Q: The target is a PDZ domain of human Na(+)/H(+) exchange regulatory cofactor NHE-RF3: LCRLAKGENGYGFHLNAIRGLPGSFIKEVQKGGPADLAGLEDEDVIIEVNGVNVLDEPYEKVVDRIQSSGKNVTLLVCGKK

The starting antibody Fv, numbered sequentially along each chain, is: VH: QVQLVQSGGGLVKPGGSLRLSCAASGFTFSDYAMSWIRQAPGKGLEWVSDISNDGSSTEYADFVKGRLTISRDNVKNSMYLHMNSLRVEDTAVYYCARGAIALEVWGQGTLVTVSA VL: EIVMTQSPGTLSLSPGETATLSCRASQMLSKAYFAWYQQRRGQAPRLLIYGASIRATDTPDRFRGSGSGTDFILTISRLEPEDFAVYYCQYASSSSRTFGQGTKLEIK

In silico complex, binder last:
Amino acid sequence: LCRLAKGENGYGFHLNAIRGLPGSFIKEVQKGGPADLAGLEDEDVIIEVNGVNVLDEPYEKVVDRIQSSGKNVTLLVCGKK
Amino acid sequence: QVQLVQSGGGLVKPGGSLRLSCAASGFTFSDYAMSWIRQAPGKGLEWVSDISNDGSSTEYADFVKGRLTISRDNVKNSMYLHMNSLRVEDTAVYYCARGAIALEVWGQGTLVTVSA
Amino acid sequence: EIVMTQSPGTLSLSPGETATLSCRASQMLSKAYFAWYQQRRGQAPRLLIYGASIRATDTPDRFRGSGSGTDFILTISRLEPEDFAVYYCQYASSSSRTFGQGTKLEIK
């Protein structure tokens, strides 16, 4: 479970779509940015945004939930292991 | 209220056809992938097919290919399973469900009986 | 091709006891795509656990999912009468969605 505060340049990561499935995963974590400081890593699969299961939501909807969270977002992720 | 309501089942002879319908309400249908799952009498759950939120991608179980076709209509908030060349072993309750990874919402099930 | 094997096939217990249900996969799985479902007699299945260990909405806290890799466990503590049902594990891969064959939890 990772709580992120938005910095000047957002949360410091990108999302990619999961191949063959609807979900989204973390990519391009910026060193020193909010995502990095919260412990997010590339390839982490997003399971929840602010307590809501997003595994079966399209990429655009997941991005919208994250962008609409104001100054903070809470992500539940699962690493590749 | 989030809901999936199914219709279209029944009795058909081998070689026959049916179209199953699954009507969604209470959520933004076009945001979600949708699945069909079946369960033969007294047996376990078996994935049949799923379709992406915009209909651009479909997947089918191996036993289904060529006979069953999934489709969706995002204007009518409905998903369909077009069943052709039905066999006795296709007899099952067919469930629609929202999602592909985590099936959070299920329809009530529709019985399809294929019998001579 | 991923095969999901549940054990035991049938588990007979009394209310108040703890059930341990196993699901083994033929290859390493990502926890993110692993789920457990409950199906009570005469009803549609319902999602219990997703992400291998996260309880779905309205899943009581006596249900706990655990495991990783090839071995996943559903533990049901303090069994209630409504918990006597069939349980399925499920995994979603890029090309298929596979259910285990089910474990029937029945009253002793």

A: The structures and binding effects that follow, however plausible, are computed rather than measured.

Q: I'm curious whether light-chain Y50I is predicted to hold the target more firmly than the starting design does.

A: No, less firmly. This framework tyrosine rests against target I47 and N53 and hydrogen-bonds to target E48. The mutant cannot be placed reliably, possibly because isoleucine offers neither the broad ring nor the hydroxyl that this partly polar patch seems to suit.

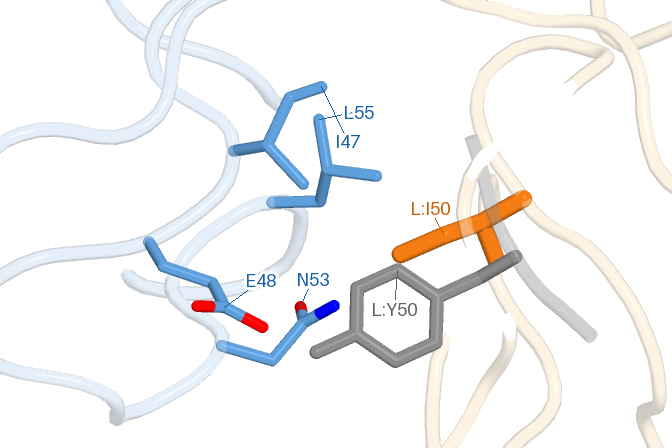
Light-chain Y50I near target I47, E48, N53 and L55, with the old side chain gray, the new one orange and target residues blue. Each close-up shows one of several predicted models, with close polar atoms joined by dashes; only those that persist from model to model count as bonds in the text.

Q: If we make heavy-chain G99E, do we lose affinity?

A: Yes, predicted affinity falls. This CDR-H3 glycine only grazes target D56, and no dependable binding geometry emerges with glutamate. Added bulk and a negative charge beside an aspartate are plausible causes.

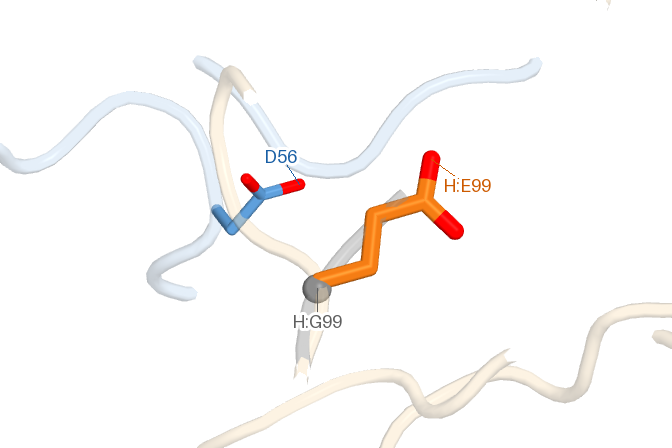
Heavy-chain G99E laid onto the earlier design's pose, beside target D56.

Q: Could you help me understand how heavy-chain I101V affects recognition of the target?

A: Predicted recognition looks essentially the same, so isoleucine stays. Valine keeps the backbone hydrogen bond to target D56 and the packing against target P22 and L55. It gives up packing on target L21 and D56, apparently at little cost.

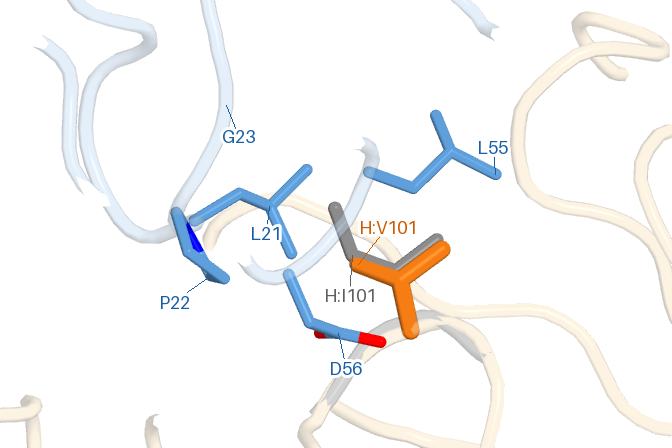
Heavy-chain I101V with target L21, P22, G23, L55 and D56.

Q: What is the expected binding outcome of light-chain S30Q?

A: Likely improved, and this mutant becomes the running best. The CDR-L1 serine makes no lasting contact, whereas glutamine lies against target V45 and hydrogen-bonds to the backbone of target C78. Its extra length probably brings a polar group within reach.

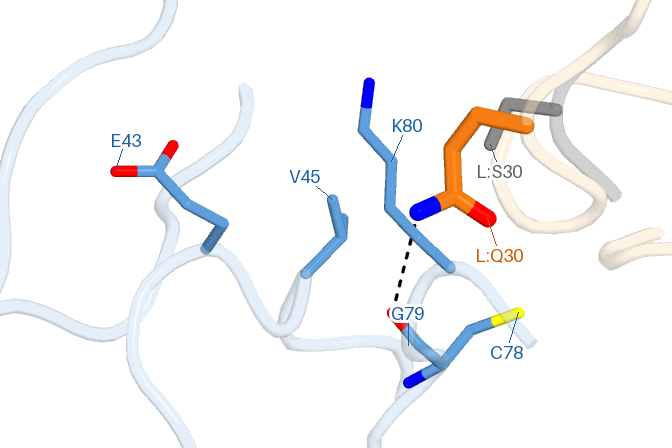
Light-chain S30Q with target E43, V45, C78, G79 and K80.

Q: Does heavy-chain A100L leave the target bound more firmly than the running best does?

A: Yes, more firmly in the predictions, and the swap is kept. Both residues touch target P22 and make a backbone hydrogen bond to target D56, but leucine may cover the proline ring better. Nearby, heavy-chain D31 replaces heavy-chain N53 against target P58, and heavy-chain Y32 meets target D56. At target G20, packing by light-chain S94 replaces a hydrogen bond from light-chain R97.

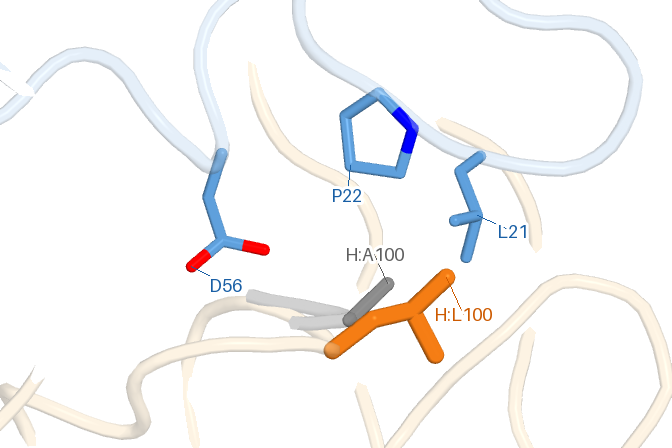
Heavy-chain A100L with target L21, P22 and D56.

Q: Does heavy-chain I101R cost us affinity?

A: No, we gain predicted affinity, and arginine is carried forward. It keeps isoleucine's contact with target L55 and backbone bond to target D56, leaves target L21, and settles against target P22 and D56. A new hydrogen bond to the P22 backbone and a positive charge near the aspartate may explain the gain. Among other shifts, heavy-chain A33 and S52 now reach target P22 and G20, respectively.

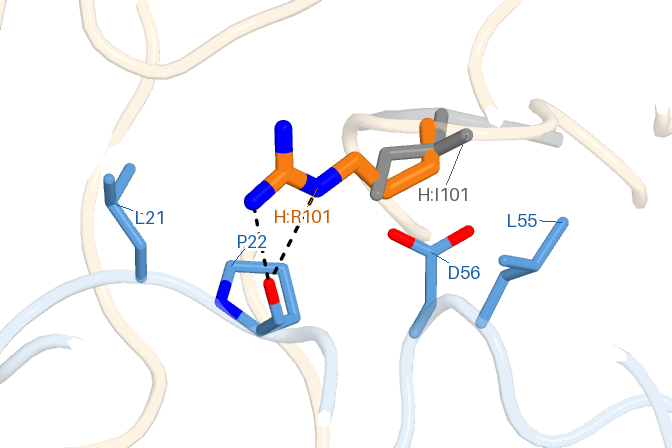
Heavy-chain I101R with target L21, P22, L55 and D56.

Q: I wonder what light-chain Y33D does to recognition.

A: Predicted recognition suffers badly. The CDR-L1 tyrosine covers target V45 and L55, and the mutant has no trustworthy placement. A short, charged side chain is probably a poor partner for those hydrophobic residues.

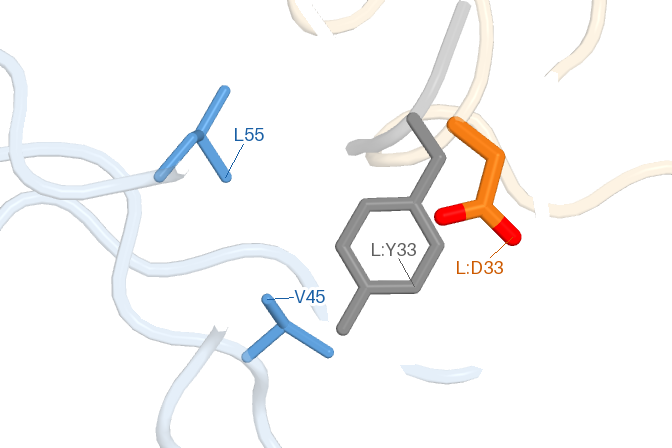
Light-chain Y33D laid onto the earlier design's pose, with target V45 and L55.

Q: Report the expected outcome of heavy-chain N53H relative to the running best.

A: Likely comparable, so it is not adopted. The CDR-H2 asparagine only brushes target P58, while histidine sits against it. However, heavy-chain D31 loses target P58 and heavy-chain Y32 loses target D56, so the changes may cancel.

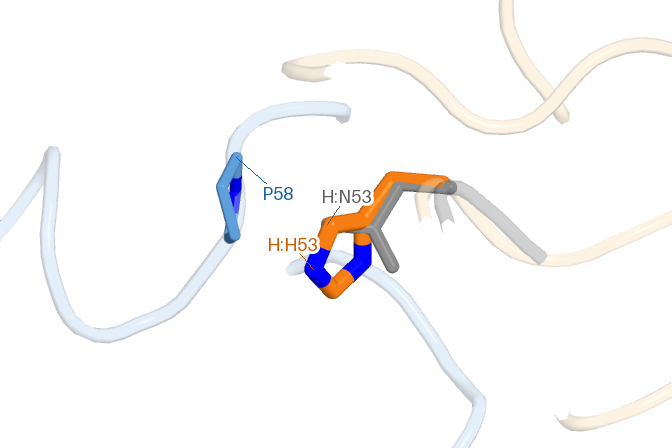
Heavy-chain N53H beside target P58.

Q: I'd appreciate your insight on whether heavy-chain S57A/A102S holds the target more firmly.

A: Yes, binding is predicted to be firmer, making this the running best. In CDR-H2, alanine rests on target G20, which serine hardly reached. In CDR-H3, the new serine keeps the backbone bond to target D56 and adds hydrogen bonds to target N53 and D56, although heavy-chain R101 stops packing on that aspartate. A hydroxyl seems well suited to this polar spot, but neither swap can be credited separately.

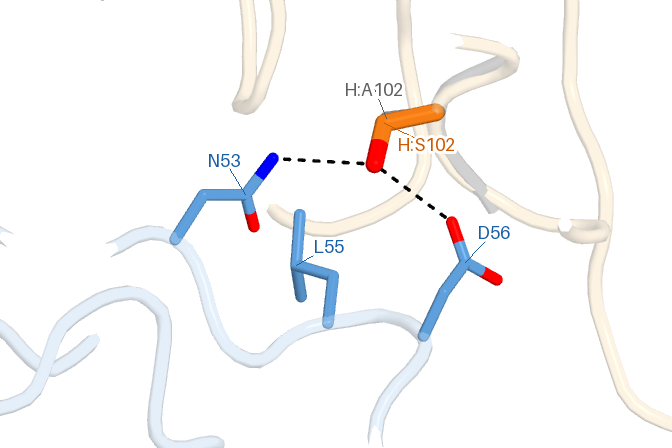
Heavy-chain A102S with target N53, L55 and D56.

Q: If we make heavy-chain N53D, do we lose affinity?

A: No, predicted affinity is kept, though without a gain the asparagine stays. Either residue merely skims target P58, which may be why the added charge matters so little.

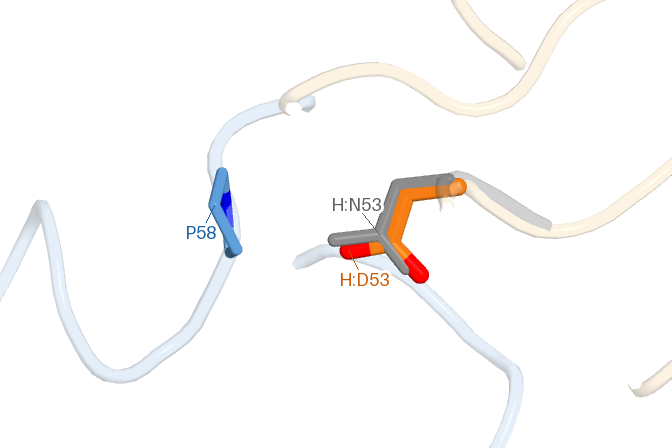
Heavy-chain N53D beside target P58.

Q: How does light-chain Y33L affect recognition?

A: Recognition is predicted to suffer. Tyrosine spans target V45 and L55, while leucine manages only a glancing contact with L55. Hydrophobic character alone seems insufficient here without the ring's reach and shape.

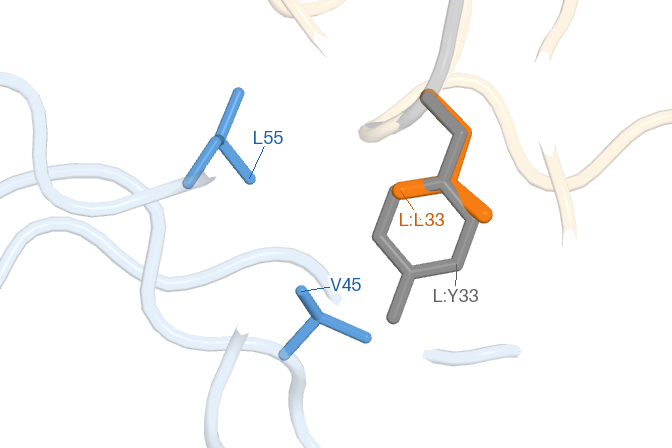
Light-chain Y33L with target V45 and L55.

Q: What binding outcome is expected for heavy-chain N53D/L100F?

A: Likely impaired relative to the running best. Heavy-chain position 53 still hardly meets target P58. Phenylalanine keeps leucine's contacts with target P22 and D56 and adds target L21, so the contacts do not explain the decline. Since N53D alone is about neutral, suspicion falls on L100F.

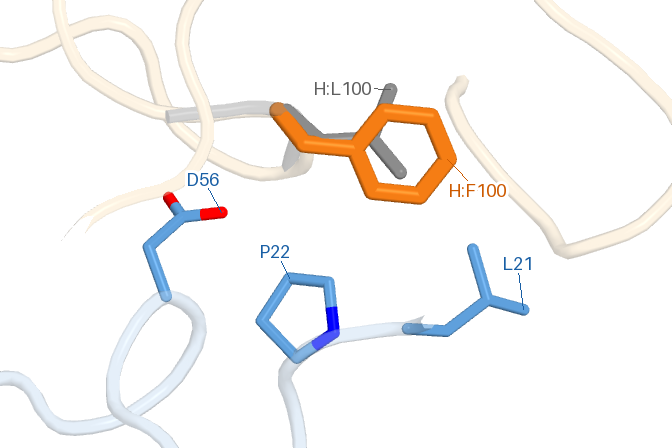
Heavy-chain L100F in the double mutant, with target L21, P22 and D56.

Q: I'm curious whether heavy-chain L100S gives a firmer hold on the target.

A: No, the predicted hold is far weaker. The backbone bond to target D56 survives, but both this position and heavy-chain A33 lose their packing on target P22. Heavy-chain R101 gains contact with target P22 and D56 without making up the loss. A small polar residue apparently cannot replace leucine's nonpolar surface against the proline.

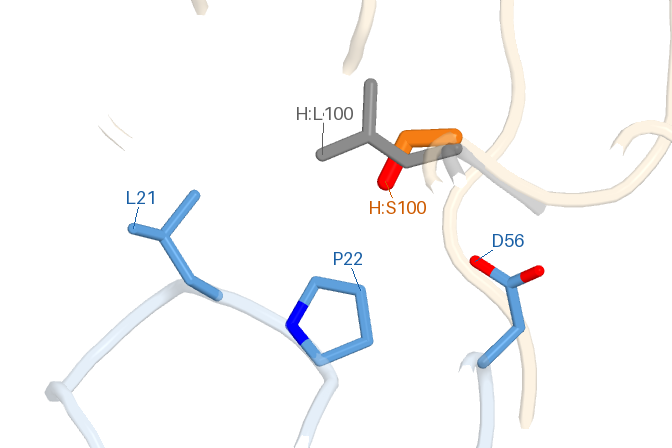
Heavy-chain L100S with target L21, P22 and D56.

Q: Would we lose affinity with light-chain A32F?

A: Yes, predicted affinity falls sharply. Phenylalanine touches target V45, I47 and C78, just as alanine does. But light-chain Q30 loses target V45 and its backbone hydrogen-bond partner, which in the running best is target G79. Heavy-chain A33 also leaves target P22, while heavy-chain Y32 gains a hydrogen bond to target K61. The ring may act as a wedge where a methyl group fits snugly.

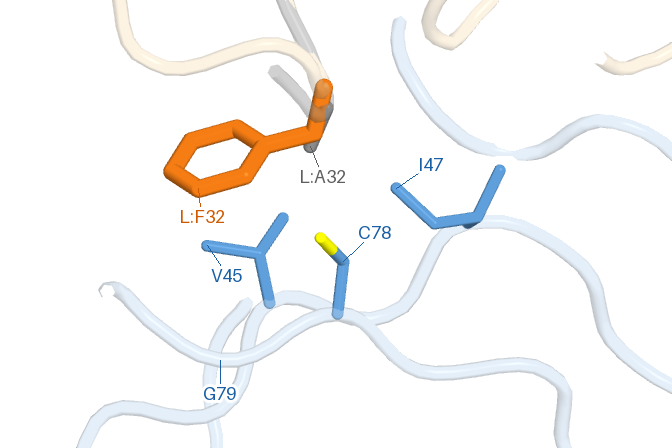
Light-chain A32F with target V45, I47, C78 and G79.

Q: Help me understand the effect of heavy-chain D31H/R101I on recognition.

A: Modelled recognition suffers. Histidine in CDR-H1 lies against target P58 and K61 but lacks aspartate's salt bridge to that lysine. Isoleucine contacts target L21, P22 and L55 and keeps the backbone bond to target D56, but forfeits arginine's hydrogen bond to the P22 backbone. Both swaps trade a polar interaction for packing, and either could contribute.

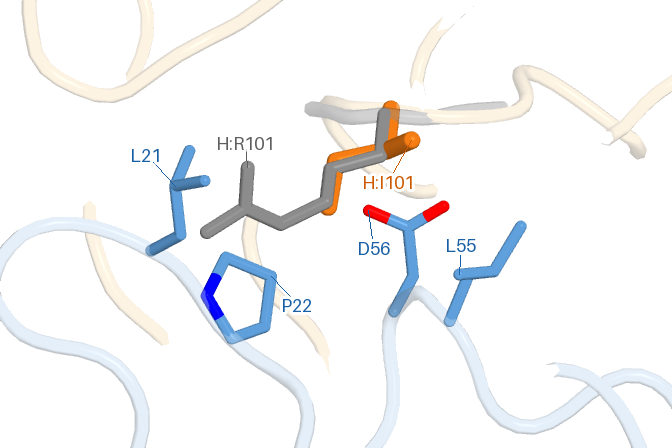
Heavy-chain R101I with target L21, P22, L55 and D56.

Q: Report the expected binding outcome of heavy-chain Y32L/light-chain Y33N.

A: Likely impaired. The heavy-chain leucine preserves contact with target D56, but the light-chain asparagine lets go of target V45 and L55. Its neighbors, light-chain Q30 and A32, lose their packing on target V45 and I47, respectively. This resembles the other light-chain Y33 mutants, although a cost from the heavy-chain swap cannot be excluded.

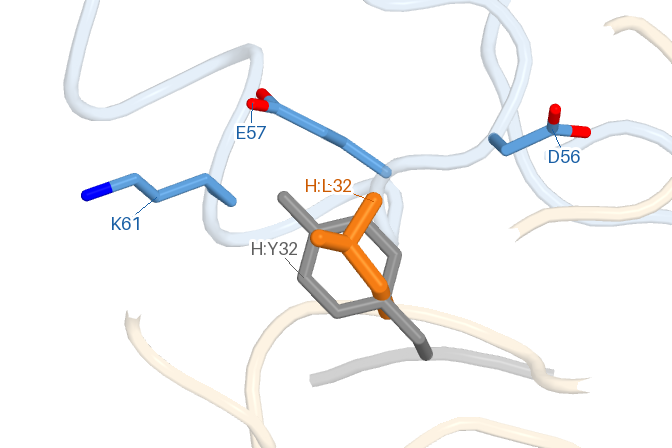
Heavy-chain Y32L with target D56, E57 and K61.

Q: Is the target bound more firmly with heavy-chain E104R?

A: No, about as firmly in the predictions, so glutamate stays. Its hydrogen bond to target N53 disappears, and arginine finds no stable partner on the target. That bond may be dispensable because heavy-chain S102 also engages the same asparagine.

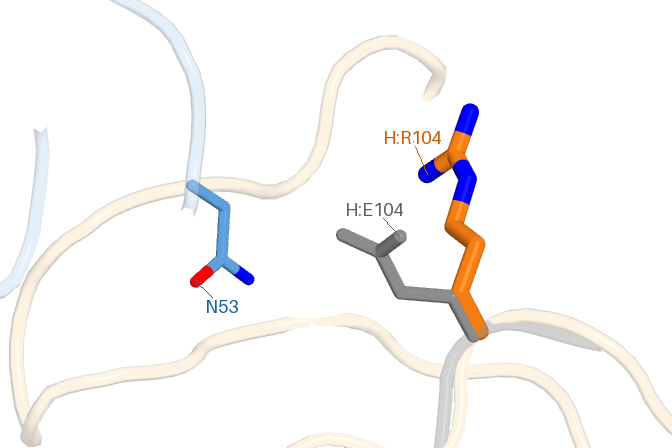
Heavy-chain E104R beside target N53.

Q: If we make heavy-chain L100F by itself, do we lose affinity?

A: Yes, predicted affinity falls. Phenylalanine again retains the contacts with target P22 and D56 and adds target L21, so no lost contact accounts for it. With leucine also outperforming alanine and serine, the site seems to prefer a medium-sized aliphatic group, and a rigid ring may fit awkwardly.

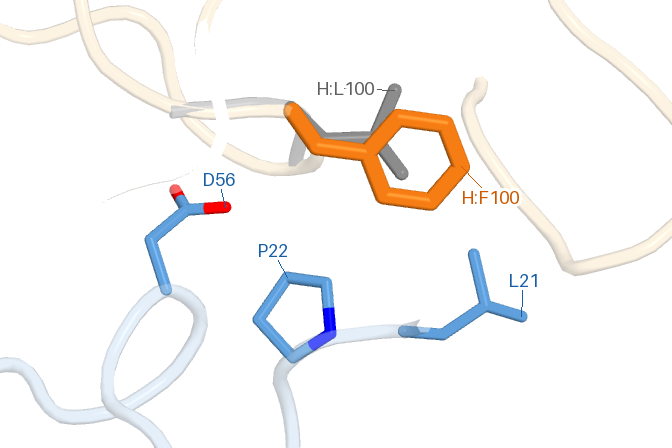
Heavy-chain L100F alone, with target L21, P22 and D56.

Q: Which design comes out best overall?

A: The one combining heavy-chain S57A/A100L/I101R/A102S with light-chain S30Q. It is predicted to bind far better than the start, and its interface is modelled with confidence.

Its sequence is: VH: QVQLVQSGGGLVKPGGSLRLSCAASGFTFSDYAMSWIRQAPGKGLEWVSDISNDGSATEYADFVKGRLTISRDNVKNSMYLHMNSLRVEDTAVYYCARGLRSLEVWGQGTLVTVSA VL: EIVMTQSPGTLSLSPGETATLSCRASQMLQKAYFAWYQQRRGQAPRLLIYGASIRATDTPDRFRGSGSGTDFILTISRLEPEDFAVYYCQYASSSSRTFGQGTKLEIK

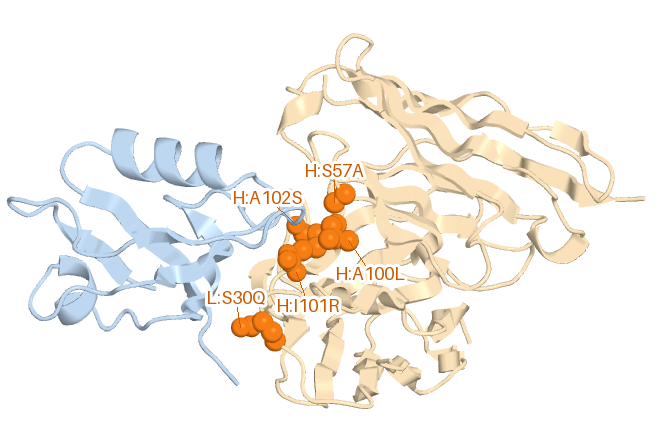
The whole final complex, with the target pale blue, the binder pale orange and the side chains that differ from the start as orange spheres.

Q: What does this target want from a binder?

A: The predictions favor a CDR-H3 whose backbone at heavy-chain positions 100 to 102 hydrogen-bonds to target D56. On that scaffold they prefer leucine at 100 against target P22, and arginine at 101 bonding to that proline's backbone. Heavy-chain S102, which reaches target N53 and D56, is favored together with heavy-chain A57 against target G20.

The light chain covers the hydrophobic patch around target V45, I47 and L55. There the predictions favor tyrosines at light-chain 33 and 50, a small residue at 32, and a glutamine at 30 long enough to reach the target's backbone. The salt bridge from heavy-chain D31 to target K61 also seems worth keeping, though no mutant isolates it.

Heavy-chain 53 and 104 tolerate the single swaps tried. The predictions argue against glutamate at heavy-chain 99, serine or phenylalanine at heavy-chain 100, a bulky ring at light-chain 32, and smaller replacements for either of those light-chain tyrosines.